The target is the copper chaperone PCu(A)C from Brevundimonas.

Target sequence: MFKRALTLTASLAMLAASPAIAEEPASAGPLDLTRRIVASSGAAGEDSAGYVRIRNGSPVADELVGVSCACAERVEFHRINRGPDGVSMDADPIWIVPGRGTLEVRPGSDLHFMLIRFDPTEAAAGQVRLTFRFRDAGAVEADFALTGDSRAAWAAFD

Starting minibinder: MKKYKPNFHFPIPAKEVKEAAEKGELDALLEKKKLEMADETGVEEDRAKKYVAIIISTTIEMLNQ

Predicted starting complex, target first:
Amino acid sequence: MFKRALTLTASLAMLAASPAIAEEPASAGPLDLTRRIVASSGAAGEDSAGYVRIRNGSPVADELVGVSCACAERVEFHRINRGPDGVSMDADPIWIVPGRGTLEVRPGSDLHFMLIRFDPTEAAAGQVRLTFRFRDAGAVEADFALTGDSRAAWAAFD
Amino acid sequence: MKKYKPNFHFPIPAKEVKEAAEKGELDALLEKKKLEMADETGVEEDRAKKYVAIIISTTIEMLNQ
């Protein structure tokens, strides 16, 4: 037992060293939050974009109704709407996590959230802690990795 | 400066972006729409500039498809 436990620990450390972003599990009931990143602005008081993938193992859809962080004055949800007559931005829309589905808030998509007046001094070990609030699943705290290149970091999870 | 309105909808017509791009006037359009967003939504001008830049760049991407 002792020797096998040490071997497994060493193997887990090697696997954890490969990804660009190491993740702790972050779950709220049937919801799993992965690909958790925040764009590092490098300057205190600037806004920073955040990204996440939310999988729902339940057949029932849920709603993301709020995000907060000690690292920001507030968090705004943004949706880019593309239409034949033009493009618009909506602030603070309700985001649906489909039943047995996934909500992807990824770099380069029509969705992101914005940490307004982001304070990087709130980071610990290259991460900031955000609270996600879902209508049905409730609240979850999740650690988000700071990155200088959100598109590259997002792609590295593949 | 207007008070911030946390729920907003801010559109830019694609024709307006296309015409500005054809005339080499995208910087002027950005400035104009930044001021309009700030006035209508209470978003601070520097932030409005970033949001408008996203809308304009997205429109150009669509027009190039």
């Amino acid at each position: 037992m002792f020797k096998r436990a040490l071997t497994l620990t060493a193997s887990l450390a090697m696997l954890a060293a490969s990804p660009a972003i190491a993740e702790e599990p972050a779950s709220a009931g049937p919801l799993d939050l992965t690909r958790r990143i925040v764009a590092s602005s490098g300057a205190a008081g600037e806004d920073s974009a955040g990204y996440v993938r939310i999988r729902n193992g339940s057949p029932v859809a849920d709603e993301l109704v709020g995000v907060s962080c000690a690292c920001a004055e507030r968090v705004e949800f943004h949706r880019i709407n593309r239409g034949p007559d033009g493009v618009s931005m909506d602030a603070d829309p309700i985001w649906i996590v489909p039943g047995r589905g996934t909500l992807e808030v990824r770099p380069g998509s029509d969705l992101h959230f914005m940490l307004i007046r982001f304070d990087p001094t709130e980071a610990a070990a290259g991460q900031v802690r955000l609270t996600f609030r879902f209508r049905d699943a409730g609240a979850v705290e999740a650690d988000f990795a700071l990155t200088g290149d959100s598109r590259a970091a997002w792609a590295a999870f593949d | 400066m207007k008070k911030y309105k946390p729920n907003f909808h801010f559109p830019i017509p694609a024709k307006e972006v296309k015409e500005a791009a054809e005339k080499g006037e995208l910087d002027a359009l950005l400035e104009k729409k930044k001021l309009e967003m700030a006035d209508e939504t209470g978003v601070e001008e520097d932030r409005a500039k970033k949001y408008v830049a996203i809308i304009i760049s997205t429109t150009i991407e669509m027009l190039n498809q």

All structures and effects on binding described here are computed by a model, not measured.

Binder E61 only grazes target R82, so what does E61L do?

Prediction: The mutant ranks lower. L61 finds no steady partner, and binder A14 loses its backbone hydrogen bond to target D85. A negative charge near the arginine may help even without close contact.

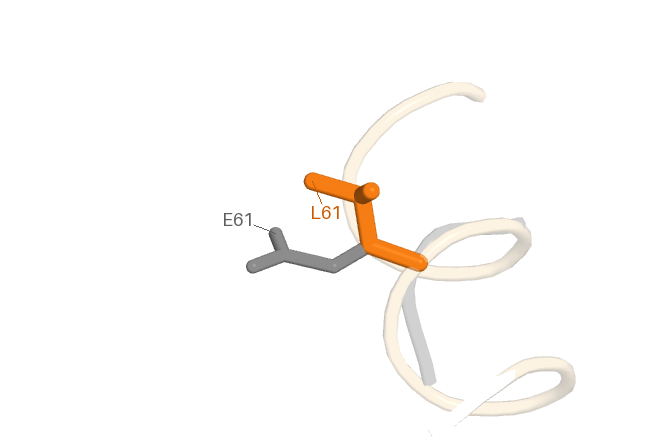
E61L, with the old side chain gray and the new orange; target residues, blue in other close-ups, are too distant to draw. Here and below, any dashes link polar atoms that lie close in one sampled model; the description keeps to bonds found in a majority of the models.

Binder I12 pairs backbone to backbone with target V87. How does I12W fare?

Prediction: The modelled interface deteriorates. The binder shifts, with W12 packing on target V87 but hydrogen bonding to R82 and D85, while binder F8 loses target A91. The bulky ring probably pushes the paired strands out of register.

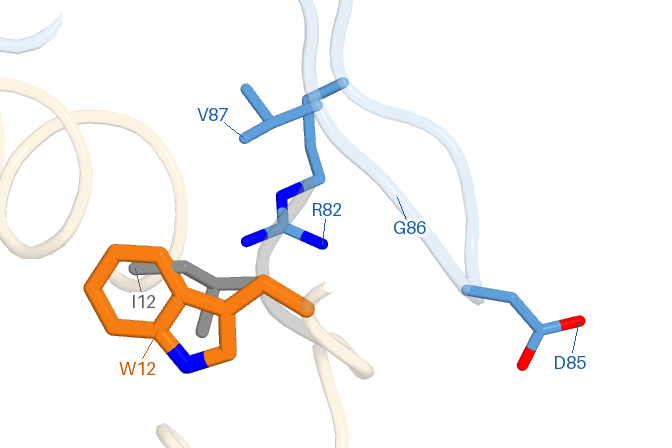
I12W with target R82, D85, G86 and V87.

What follows from F8L+R47P? Binder F8 lies against target M89 and A91, sharing a backbone bond with the latter. Binder R47 forms a salt bridge with target D47 and touches I116.

Prediction: The mutant falls far behind, and the model cannot place it reliably. Proline may disrupt the binder's third helix and leucine may offer too little surface, but the effects cannot be separated.

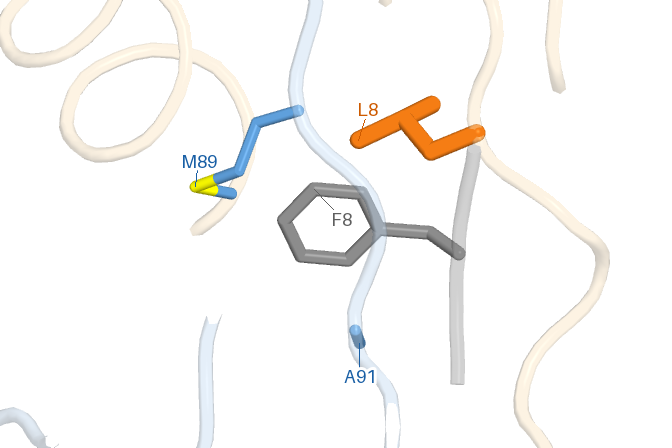
F8L with target M89 and A91.

Binder R47 also sits near the positive target residues R74 and R117, while binder F10 pairs with the backbone of target M89. What about F10L+R47E?

Prediction: It ranks far lower, again without a trustworthy pose. Glutamate could repel target D47, or losing the ring could unsettle the binder's strand.

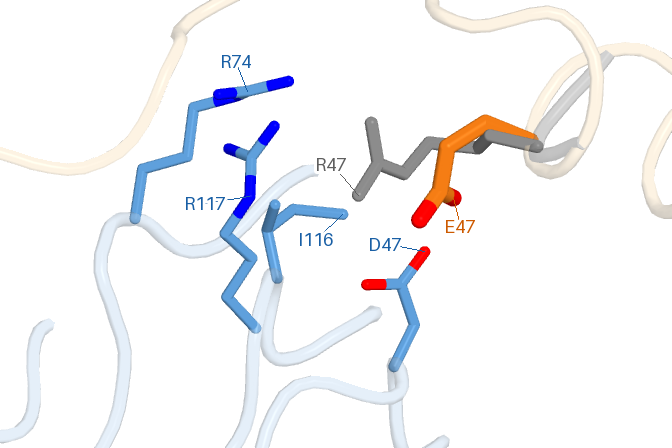
R47E with target D47, R74, I116 and R117.

What does I12F do where the binder's backbone meets target V87?

Prediction: Binding is expected to be much weaker. Like tryptophan, F12 trades that pairing for hydrogen bonds to target R82 and D85, suggesting that aromatic rings fit poorly here.

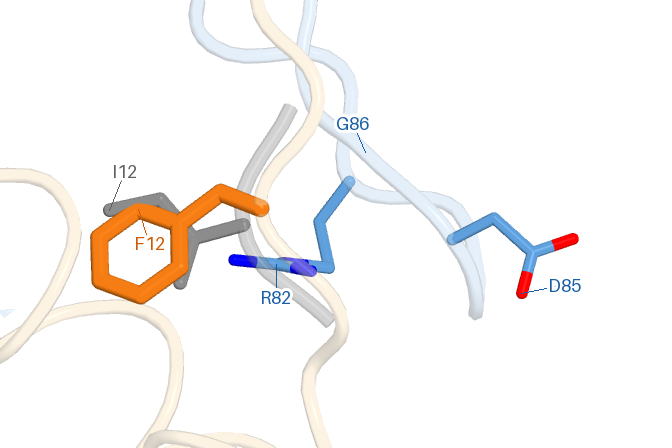
I12F with target R82, D85 and G86.

On the third helix, binder I54 rests against target I80 and M89. How does I54K compare?

Prediction: It comes out ahead and becomes the best design so far. K54 touches only target I80 and forms no salt bridge, so the contacts do not explain the gain.

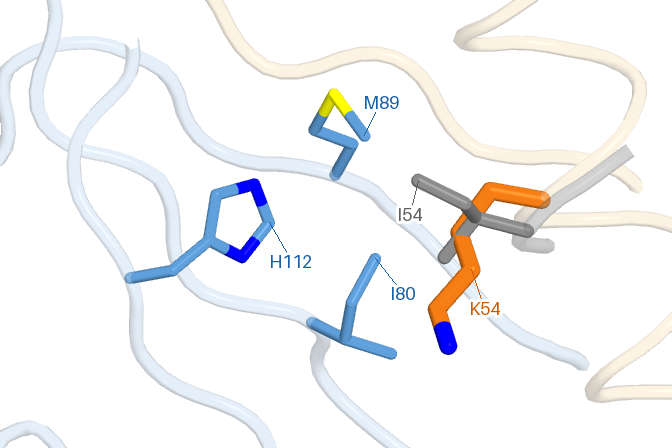
I54K with target I80, M89 and H112.

Binder Y4 touches target R74 and hydrogen bonds to E76, while binder N7 skims target A91, D92 and P93. Does Y4D+N7H change the ranking?

Prediction: It stays about level, and neither replacement is kept. D4 retains only faint contact with target R74, while H7 settles on target P93. Loss and gain may cancel.

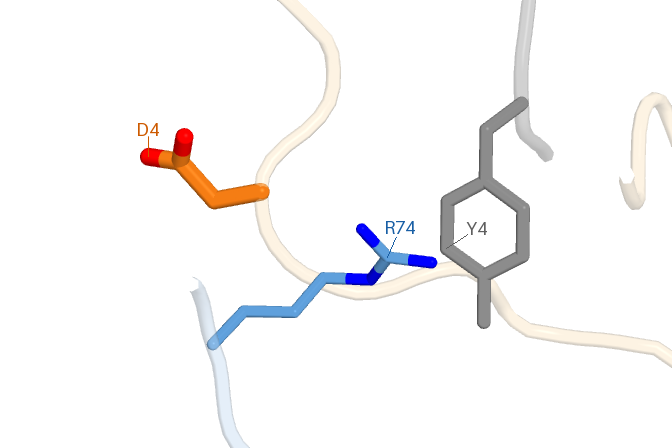
Y4D with target R74.

Binder F8 now packs and pairs with target A91, and binder P11 brushes target V87 and S88. What comes of F8W+P11F?

Prediction: The modelled interface improves, and both replacements carry forward. W8 keeps the backbone bond and covers target H78, M89 and A91, while F11 lies along target D85 through S88. Binder N7 gains a hydrogen bond to target D92, and binder E61 a salt bridge to target R82. The larger rings plausibly bury more surface, though neither can take the credit alone.

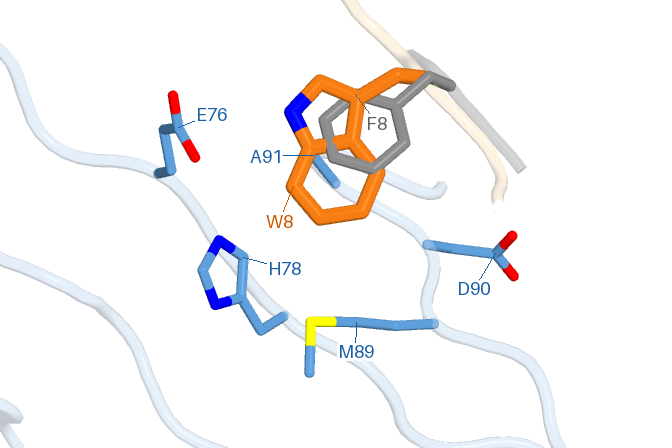
F8W with target E76, H78, M89, D90 and A91.

With binder W8 on target H78, M89 and A91, and binder T59 just reaching target V87, where does W8F+T59A land?

Prediction: It roughly ties with the best design so far, which stands. F8 gives up target H78 but keeps its backbone bond, and A59 packs against target V87. Either aromatic ring may serve at position 8.

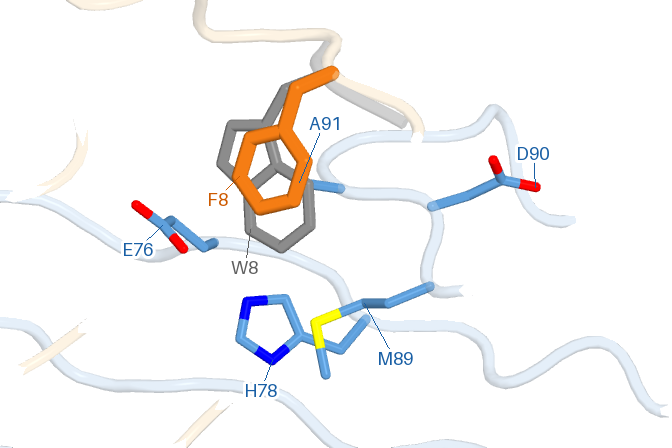
W8F with target E76, H78, M89, D90 and A91.

Binder E44, in a loop, forms a salt bridge with target R117. What is the effect of E44S?

Prediction: The ranking hardly moves, and E44 stays. S44 has no lasting target contact, so the bridge seems to contribute little, as is common for charge pairs exposed to water.

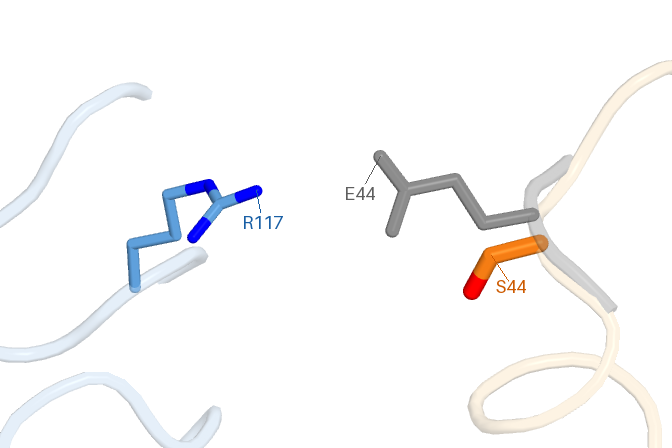
E44S with target R117.

Binder W8 and Y51 both lean on target H78 and M89. How does W8F+Y51H perform?

Prediction: It underperforms in silico. Both new rings still meet target M89, but neither packs on H78. Since W8F was tolerated alongside T59A, the likely cost is Y51H or the shrinking of both rings together.

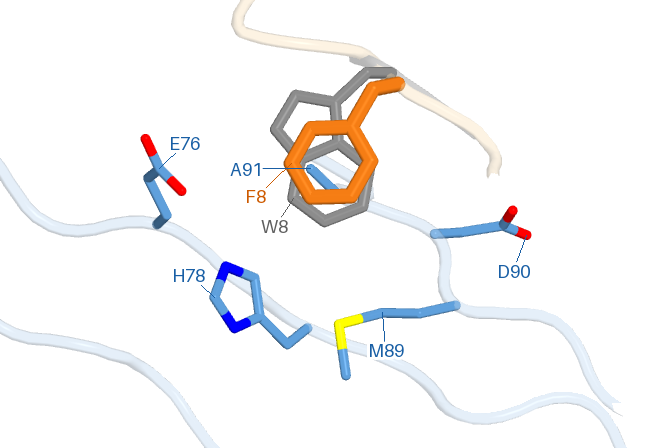
W8F with target E76, H78, M89, D90 and A91.

Binder I55 covers target V87 and M89, and binder M62 covers target R82 and V87. What happens with I55R+M62F?

Prediction: The modelled interface deteriorates sharply. R55 touches target I80 and V87, F62 has no steady contact, and binder T58 lets go of target V87. A charge in this nonpolar patch, a rigid ring replacing methionine, or both may spoil the helix's fit.

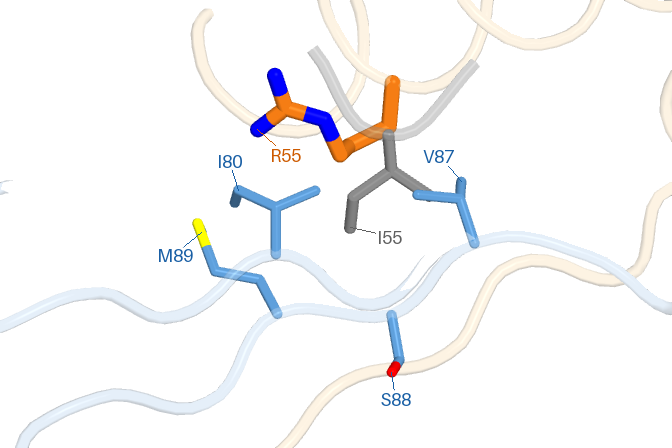
I55R with target I80, V87, S88 and M89.

Binder Y4 contacts target R74 and E76, and binder A14 bonds to the backbone of target D85. Where does Y4Q+A14D rank?

Prediction: It comes out about even and is not adopted. Q4 hydrogen bonds to target R74 and E76, while D14 keeps the backbone bond and touches target D85 and G86. That bond needs no particular side chain, which may explain the tolerance.

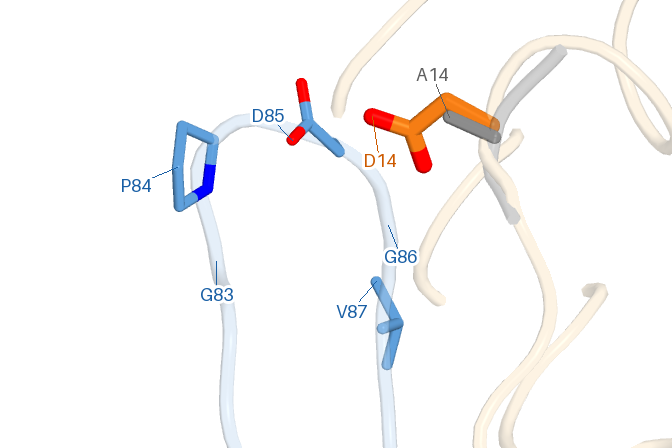
A14D with target G83 through V87.

What does W8P+E44A do, given that binder W8 packs and pairs with target A91 and binder E44 bridges to target R117?

Prediction: The mutant is predicted to bind far more weakly. Both new residues make only glancing contact. Because losing the bridge was harmless in E44S, proline is the likelier cause: it has neither an aromatic ring nor the backbone NH used in strand pairing.

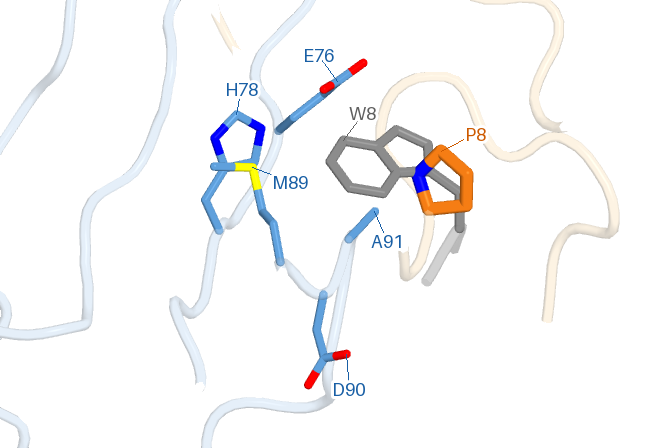
W8P with target E76, H78, M89, D90 and A91.

Binder I12 pairs with target V87, and binder E44 still bridges to target R117. What about I12V+E44Q?

Prediction: Computed binding is essentially unchanged, and the best design so far remains. V12 preserves the backbone bond, probably because valine is compact and beta-branched like isoleucine. Q44 scarcely reaches target R117, again suggesting a dispensable bridge.

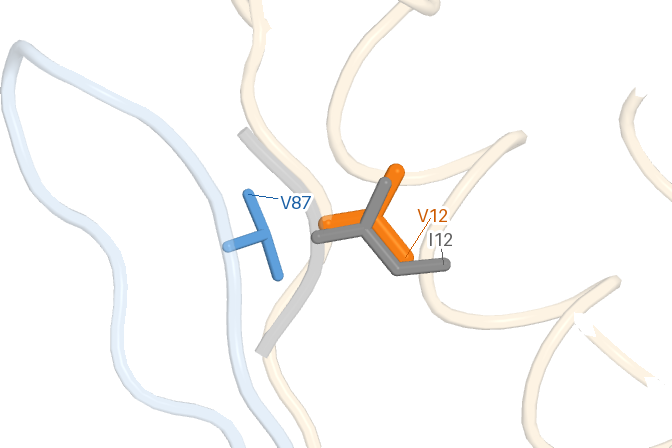
I12V with target V87.

Binder N7 hydrogen bonds to the backbone of target D92, and binder K54 now rests on target M89. How does N7L+K54M fare?

Prediction: It outperforms the best design so far in silico and takes its place. L7 pairs with the backbone of target A91 and packs along A91, D92 and P93. M54 touches target M89 and M114, and binder Y4 moves to target E63. Added nonpolar packing is a plausible reason, though either replacement could be responsible.

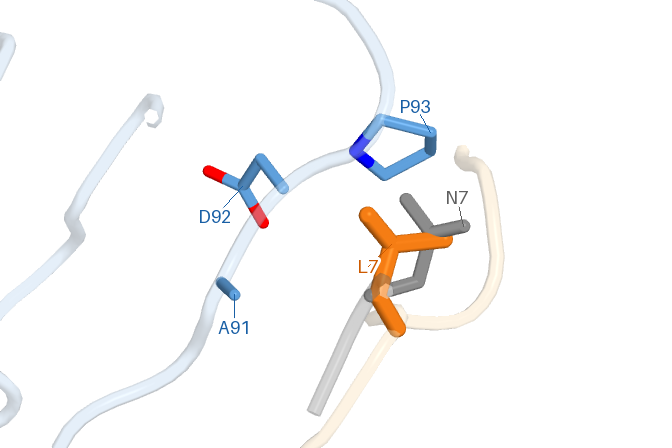
N7L with target A91, D92 and P93.

Binder H9 hydrogen bonds to target D90, and binder T59 lightly touches target V87. What results from H9F+T59F?

Prediction: The mutant comes out behind. F9 lies against target S88 and D90, and F59 against target V87. Swapping a hydrogen bond for a nonpolar ring beside aspartate may cost more than the packing returns, although F59 could also be at fault.

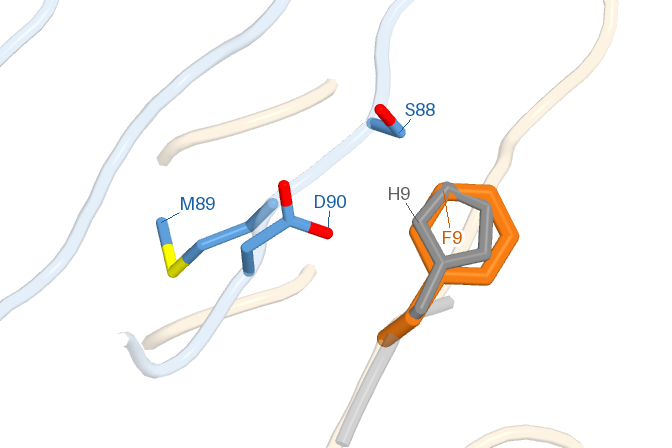
H9F with target S88, M89 and D90.

The best design overall carries N7L+F8W+P11F+I54M. It ranks far above the start, and its interface is predicted with confidence.

Final sequence: MKKYKPLWHFFIPAKEVKEAAEKGELDALLEKKKLEMADETGVEEDRAKKYVAMIISTTIEMLNQ

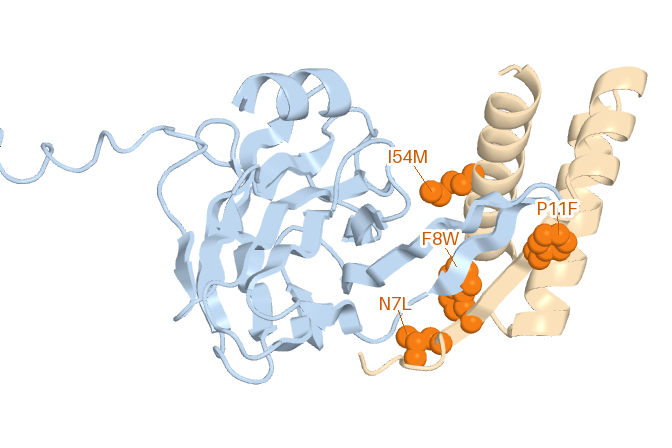
The final complex, with the target pale blue, the binder pale orange and the changed side chains as orange spheres.

The predictions favor a binder whose residues 7 to 14 pair backbone to backbone with target A91, M89, V87 and D85. Along this stretch they prefer an aromatic ring at 8, a compact branched residue at 12 and probably a hydrogen-bonding side chain at 9. Leucine at 7 and phenylalanine at 11 add packing, though each arrived with another replacement.

On the binder's third helix, they favor largely nonpolar side chains over target H78, V87, M89 and M114: tyrosine at 51, isoleucine at 55, methionine at 62, and a long, unbranched residue such as methionine at 54. Binder R47 and E61 appear worth keeping near opposite charges on the target, while positions 4, 14 and 44 tolerate the changes tried.

The predictions argue against aromatic rings at 12, proline at 8 and leucine at 61. Less certainly, since the evidence comes from double mutants, they also disfavor proline or glutamate at 47 and a charge at 55.